The nanobody covered a patch of holo-[acyl-carrier-protein] synthase from Bacillales made of strands and adjoining loops, with a smaller contribution from helical residues. This surface mixed nonpolar side chains with charged ones and exposed backbone. All structures and binding effects described here were inferred by computation, and none was observed experimentally.

Target sequence: MIVGIGIDLVEMQRIKEMIEKQPKFLDRILTENEMTVFHSLSKKRQVEFLAGRFAAKEACSKAFGTGIGKEISFQDIEILNDEKGKPILKVDFPYIAHISITHTEHYAAAQVVFEEIR

Starting nanobody: QLQLVESGGGLVQPGGSLRLSCEASGFTVSKHSMYWYRQAPGKQRELVAFITKKGFINYADSVKGRFTISRDNAKNTVYLQMNSLRPEDTAIYYCVTQEWEGLEEKVYWGKGTPVTVSS

The predicted pose of the binder on its target:
Amino acid sequence: MIVGIGIDLVEMQRIKEMIEKQPKFLDRILTENEMTVFHSLSKKRQVEFLAGRFAAKEACSKAFGTGIGKEISFQDIEILNDEKGKPILKVDFPYIAHISITHTEHYAAAQVVFEEIR
Amino acid sequence: QLQLVESGGGLVQPGGSLRLSCEASGFTVSKHSMYWYRQAPGKQRELVAFITKKGFINYADSVKGRFTISRDNAKNTVYLQMNSLRPEDTAIYYCVTQEWEGLEEKVYWGKGTPVTVSS
């Protein structure tokens, strides 16, 4: 049974500007493991990566709902790709998370679905 | 080897109380989210309560105000205090946790402890 769903859309240009002008923004959004991946990427891919992770973490927060979401910060949410490039969402939460991330030249979008453990 | 062993189930009259225990081995309960699930005859498993490693607690609507989850880190044990029990609380109660091995999520279930609420 689905217990929550969230979607978020983020402008790539806004993320590009934040990377250039607000380096502390990265520390607030990315986990240590995600930061390692981020720094391994080209400048263009860095914008795509951060935009996708930001959209995904916002979508995740919306999927929790307002009560539970207040206890979970962006640092408590980690999204890393498996060996096939599929994003896997790790969070300390008693539900199975499903995630998809996409982007265009101008936007990144993410969707998160939580379902009960079977 | 990660193991969860529930105890404290039994037969109780409506309005009565029971305290379930889940003793953990192979890991530390304070470093894991701990969950109580139940399964009534002919029904799907349902989440009853959980406590995260940060101590956030949540309850299913059907048990709010009647059930209390807690943990005792010194005993490596999680409890479910069940008050004002109703016949619809009759189920097998399971202690559950999860662990990540890299990017693979593994879910561990205890054996279950049966609770019967009837006259």

Residues were numbered sequentially along each chain, without an antibody numbering scheme. In the starting model, binder S33, Y35, Y37, L47, F50 and K53 gathered around the target loop from D92 to Y95. CDR3 lay against the target's strands, while CDR2 also reached target I68, E71 and D76. Each round made one mutation in the template, the best design up to that point, and was judged against it.

Round 1 introduced L103E in CDR3, and the variant came out far behind in the prediction. The leucine had rested against target strand residues L80, D82 and I88, whereas with glutamate the nanobody could not be placed reliably. A negative charge was probably ill suited to a site formed by two aliphatic side chains and an aspartate.

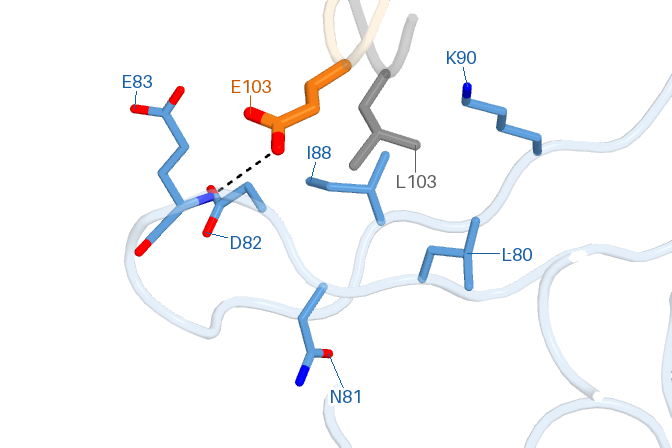
Binder L103E, with the old side chain in gray, the new one in orange and target residues, including L80, D82 and I88, in blue. Here and below, any dashes link polar atoms that lie close in one sampled model; the description keeps to bonds found in a majority of the models.

In round 2, L103W left predicted binding about the same. Tryptophan kept the leucine's partners and extended to target N81 and K90. Binder Y35, F50 and T52 picked up contacts, but binder G102 lost its backbone hydrogen bond to target K90. The site appeared to accept a larger nonpolar group, with gains and losses perhaps cancelling, and the template kept leucine.

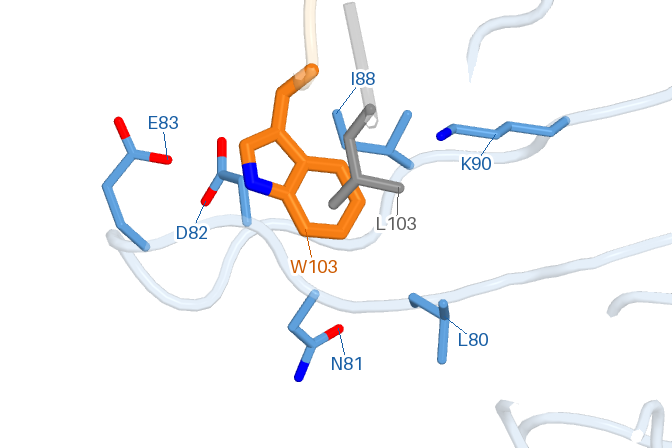
Binder L103W beside target L80, N81, D82, I88 and K90.

With L103K in round 3, the modelled interface deteriorated sharply. No dependable arrangement replaced the leucine's packing on target L80, D82 and I88. Lysine might have complemented that aspartate, but the poor results with both charges suggested that nonpolar surface mattered more here.

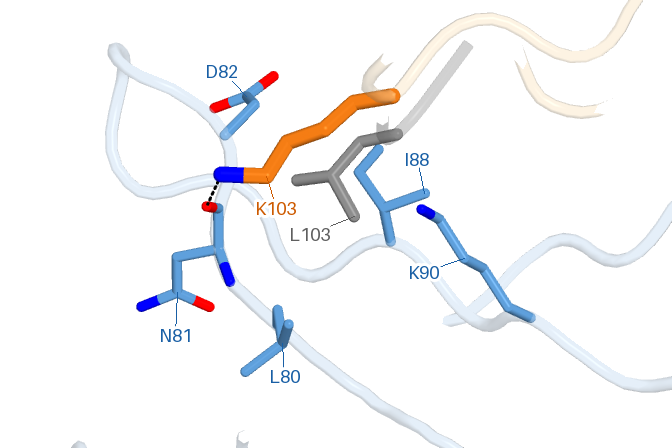
Binder L103K among target L80, D82, I88 and their neighbors.

Round 4 tested G102E, also in CDR3, which was expected neither to help nor to hurt and was not retained. Glutamate made the same backbone hydrogen bond to target K90 as glycine. Its side chain found no partner on the target, which may explain why the added charge mattered so little.

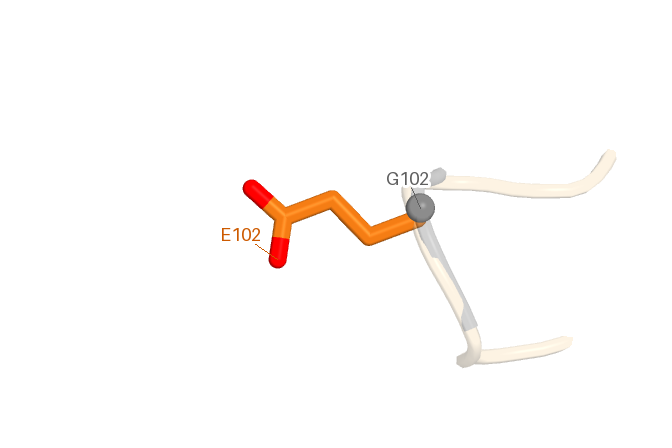
Binder G102E, with no target residue near enough to be drawn.

The CDR2 mutation K54R, in round 5, came out level with the template in the prediction. Arginine preserved the lysine's salt bridge to D76, on a target helix, and also packed against it. Binder W109 met target I117, while binder F56 left target I68. Either positive side chain seemed adequate, and lysine stayed.

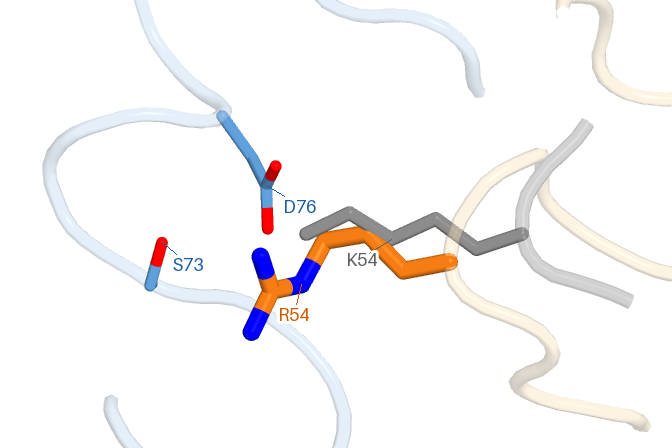
Binder K54R near target S73 and D76.

Round 6 made W100V in CDR3, and this variant was predicted to bind much more weakly. The tryptophan had lain against target I88 and K90, but the valine variant had no trustworthy bound position. Valine was probably too short to replace an indole ring, which can cover both an aliphatic residue and the hydrocarbon stem of a lysine.

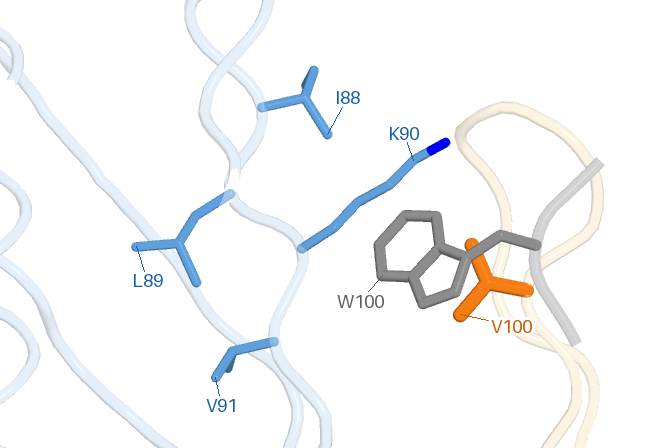
Binder W100V opposite target I88, L89, K90 and V91.

W100I, in round 7, was expected to hurt severely. The model again failed to settle on a complex, leaving no new contacts to compare with those of tryptophan on target I88 and K90. Isoleucine is larger than valine and strongly hydrophobic, so hydrophobicity alone appeared insufficient.

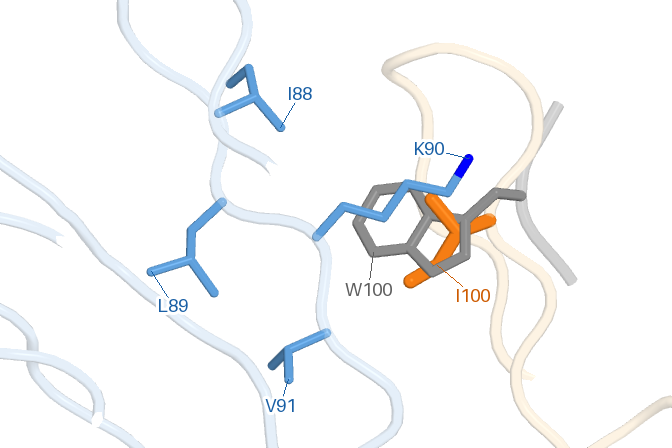
Binder W100I alongside the target segment from I88 to V91.

In round 8, K53R in CDR2 made no appreciable difference to predicted binding. Arginine retained the backbone hydrogen bond and packing with target D92 and added a salt bridge to it. Binder T52 and K54 gained packing on target D92 and D76, respectively, while binder F56 lost target I68. The extra charge pair brought no evident net benefit, and the template was unchanged.

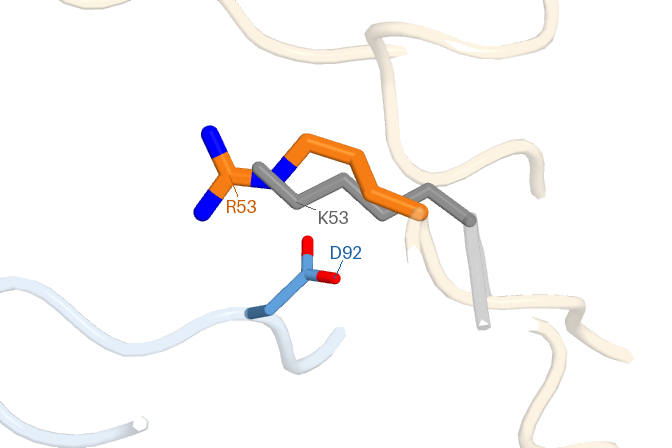
Binder K53R next to target D92.

Round 9 introduced G102T, and the modelled interface deteriorated. The backbone hydrogen bond to target K90 disappeared, and threonine formed no lasting contact in its place, although binder F50 gained target I68. Since glutamate had preserved that bond, the difficulty may have been threonine's branching close to the backbone, which restricts the shapes a loop can adopt.

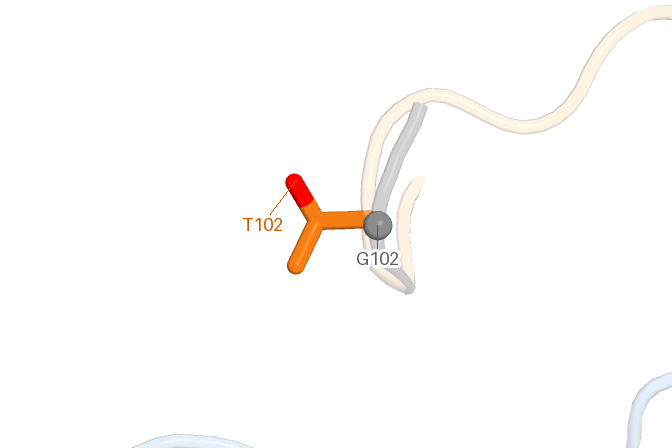
Binder G102T, shown without target residues because none lay close enough.

K54Y fell far behind the template in the prediction for round 10. It removed the charge that had paired with target D76, and the placement of the nanobody became uncertain. Together with the tolerance of arginine, this pointed to a need for a positive group here, although the bulk of the ring could also have contributed.

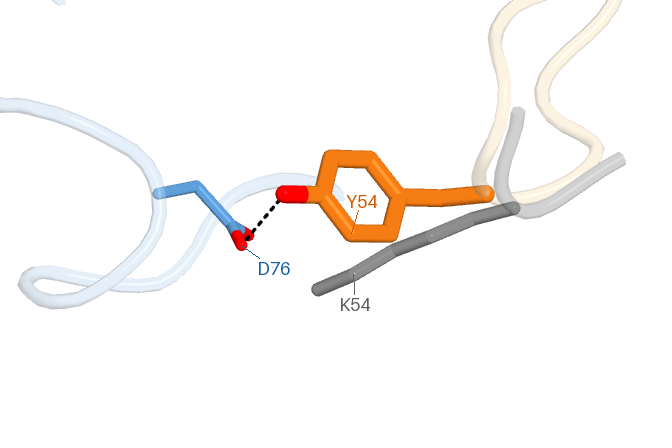
Binder K54Y in the vicinity of target D76.

Round 11 tested W100Y, which was predicted to bind far more weakly. Where tryptophan had covered target I88 and K90, tyrosine yielded no credible model of the complex. A smaller aromatic ring thus shared the fate of the aliphatic replacements, suggesting that the size and shape of the indole were important.

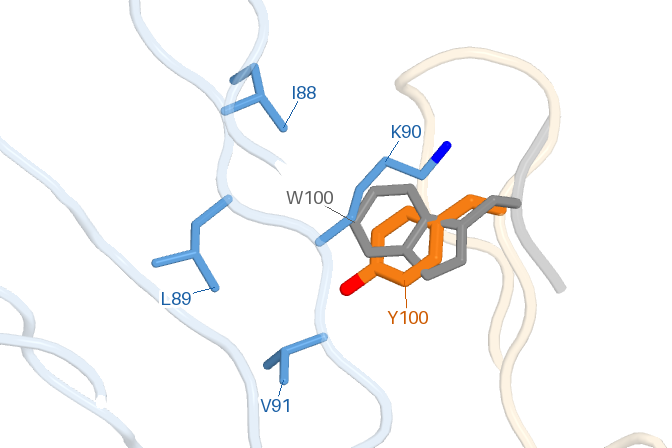
Binder W100Y with target I88, L89, K90 and V91.

After T52V in round 12, the modelled interface was about as good as before. This CDR2 threonine had only grazed target D92; valine packed against it, and binder K54 added packing on target D76. Exchanging a hydroxyl for a methyl group changes the shape little, and the hydroxyl appeared dispensable. The mutation was not carried forward.

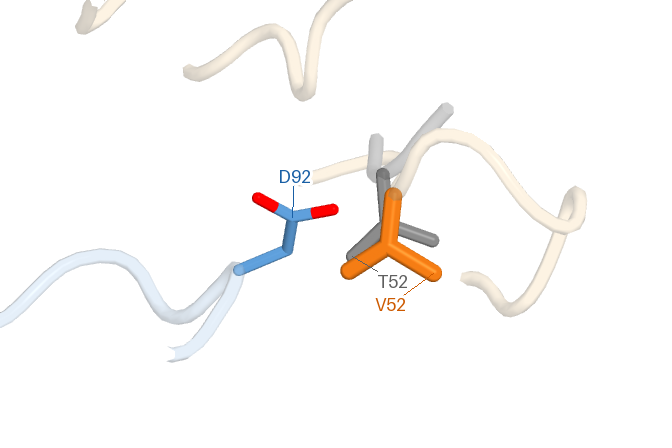
Binder T52V beside target D92.

Round 13 placed S33R in CDR1, a change expected to hurt binding. Serine had hydrogen bonded to target D92 and packed against it. Arginine instead bonded to the backbone of target V91 and F93 and lay against D92 and F93, while binder Y35 and W109 gained target I117 and R118, respectively. However, framework residues Y37 and L47 of the binder lost their hydrogen bond and packing, respectively, with target P94. The long side chain may have made its contacts at the cost of the loop's fit against the framework.

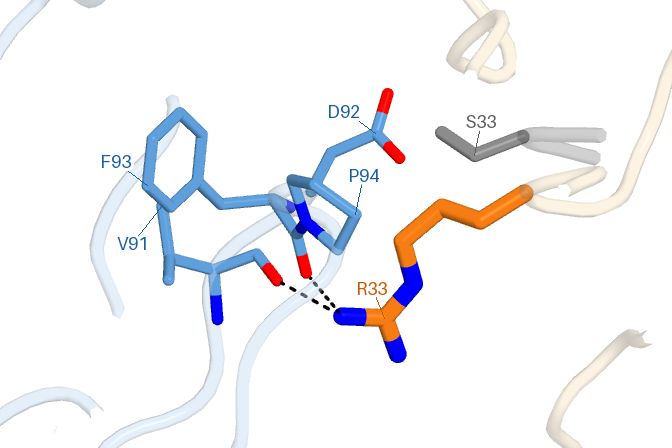
Binder S33R by target V91, D92, F93 and P94.

In round 14, the K53N variant came out behind in the prediction. Lysine had provided packing and a backbone hydrogen bond to target D92, whereas asparagine scarcely reached that residue. A side-chain replacement had thus cost a backbone interaction, possibly by shifting the local position of CDR2.

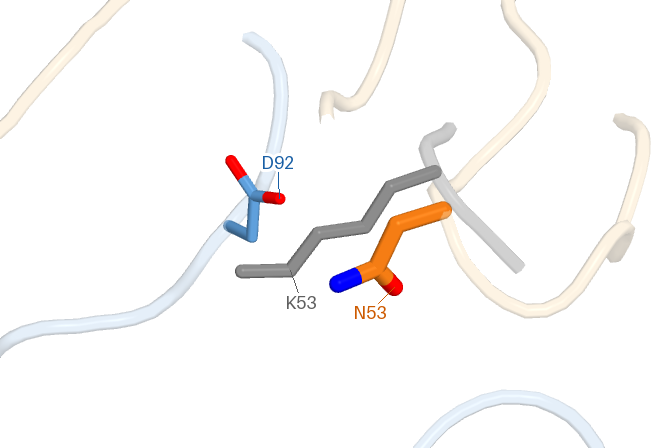
Binder K53N near target D92.

Round 15 made Q98R in CDR3, and the variant was predicted to bind more tightly, becoming the new template. Glutamine had only brushed target V91, F93 and I117. Arginine formed hydrogen bonds to the backbone of target F93 and Y95, probably because its longer reach and multiple donors suited the loop's exposed carbonyls. Binder F50, T52 and K54 also gained packing on target F64, D92 and D76, respectively, while binder F56 lost target I68.

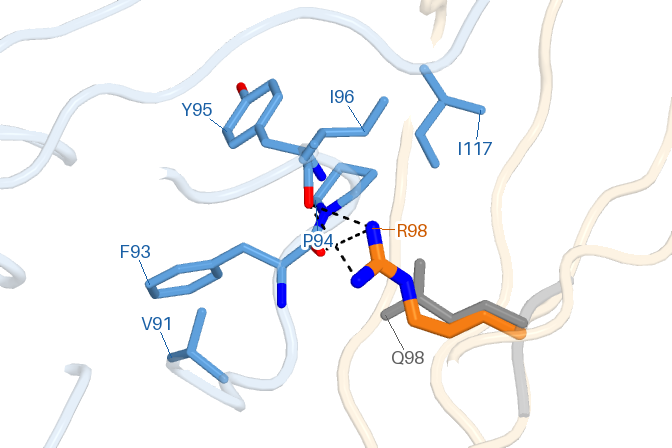
Binder Q98R with surrounding target residues, including V91, F93, Y95 and I117.

S33A was added to the R98 template in round 16, and the modelled interface improved, so both mutations were carried forward. Alanine gave up the serine's hydrogen bond to target D92 and simply packed there. Binder Y35 gained a hydrogen bond to the backbone of target D92 and packing on F93, and binder Y37 gained packing on target P94. Considered alongside the earlier arginine at position 33, this suggested that a small nonpolar residue let the loop settle against the two tyrosines.

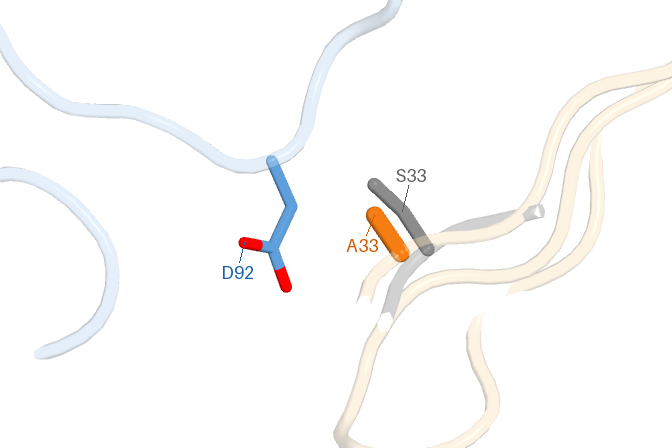
Binder S33A adjacent to target D92.

Round 17 tested K53S, which left predicted binding essentially unchanged and was not adopted. In this template, lysine engaged target D92 through packing, a salt bridge and a backbone hydrogen bond. Serine kept the backbone bond and replaced the rest with a hydrogen bond of its own, while binder Y37, L47 and W109 lost packing on target P94, Y95 and I117, respectively. Across arginine, asparagine and serine, the outcome seemed to follow the backbone bond more closely than the charge.

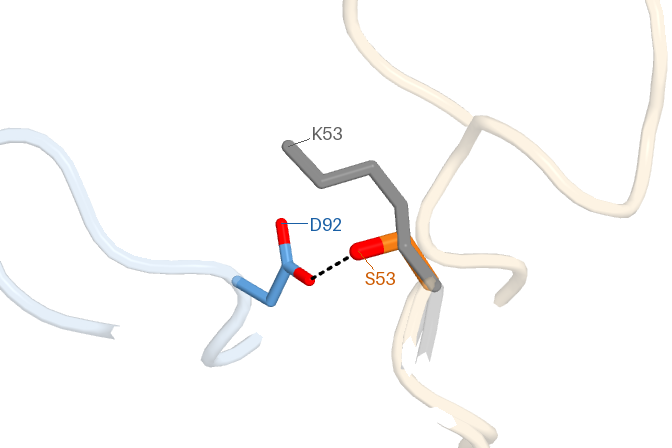
Binder K53S together with target D92.

The best design overall carried S33A and Q98R: QLQLVESGGGLVQPGGSLRLSCEASGFTVSKHAMYWYRQAPGKQRELVAFITKKGFINYADSVKGRFTISRDNAKNTVYLQMNSLRPEDTAIYYCVTREWEGLEEKVYWGKGTPVTVSS

It came out far ahead of the starting nanobody in the prediction, although its interface was modelled with only moderate confidence.

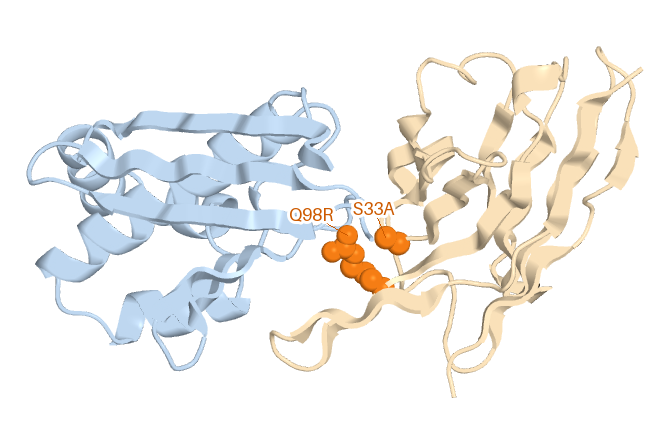
The whole final complex, with the target in pale blue, the binder in pale orange and the side chains changed by S33A and Q98R as orange spheres.

Taken together, the predictions favored a binder that fitted closely around the target loop from D92 to Y95 and hydrogen bonded to its backbone. On the binder, that meant arginine at 98 and a small alanine at 33, supported by Y35, Y37, L47 and F50, which were never varied. Against the target's strands, the preference was for tryptophan at binder position 100 and a sizeable nonpolar residue, leucine or tryptophan, at 103. Binder position 54 called for lysine or arginine opposite target D76. Binder positions 53 and 102 accepted different side chains as long as their backbone hydrogen bonds to target D92 and K90 survived.

The binder changes that the predictions disfavored most were a charge of either sign at 103, a smaller residue at 100 and tyrosine at 54. They also argued against arginine at 33, asparagine at 53 and threonine at 102, each of which came with the loss of a hydrogen bond involving backbone.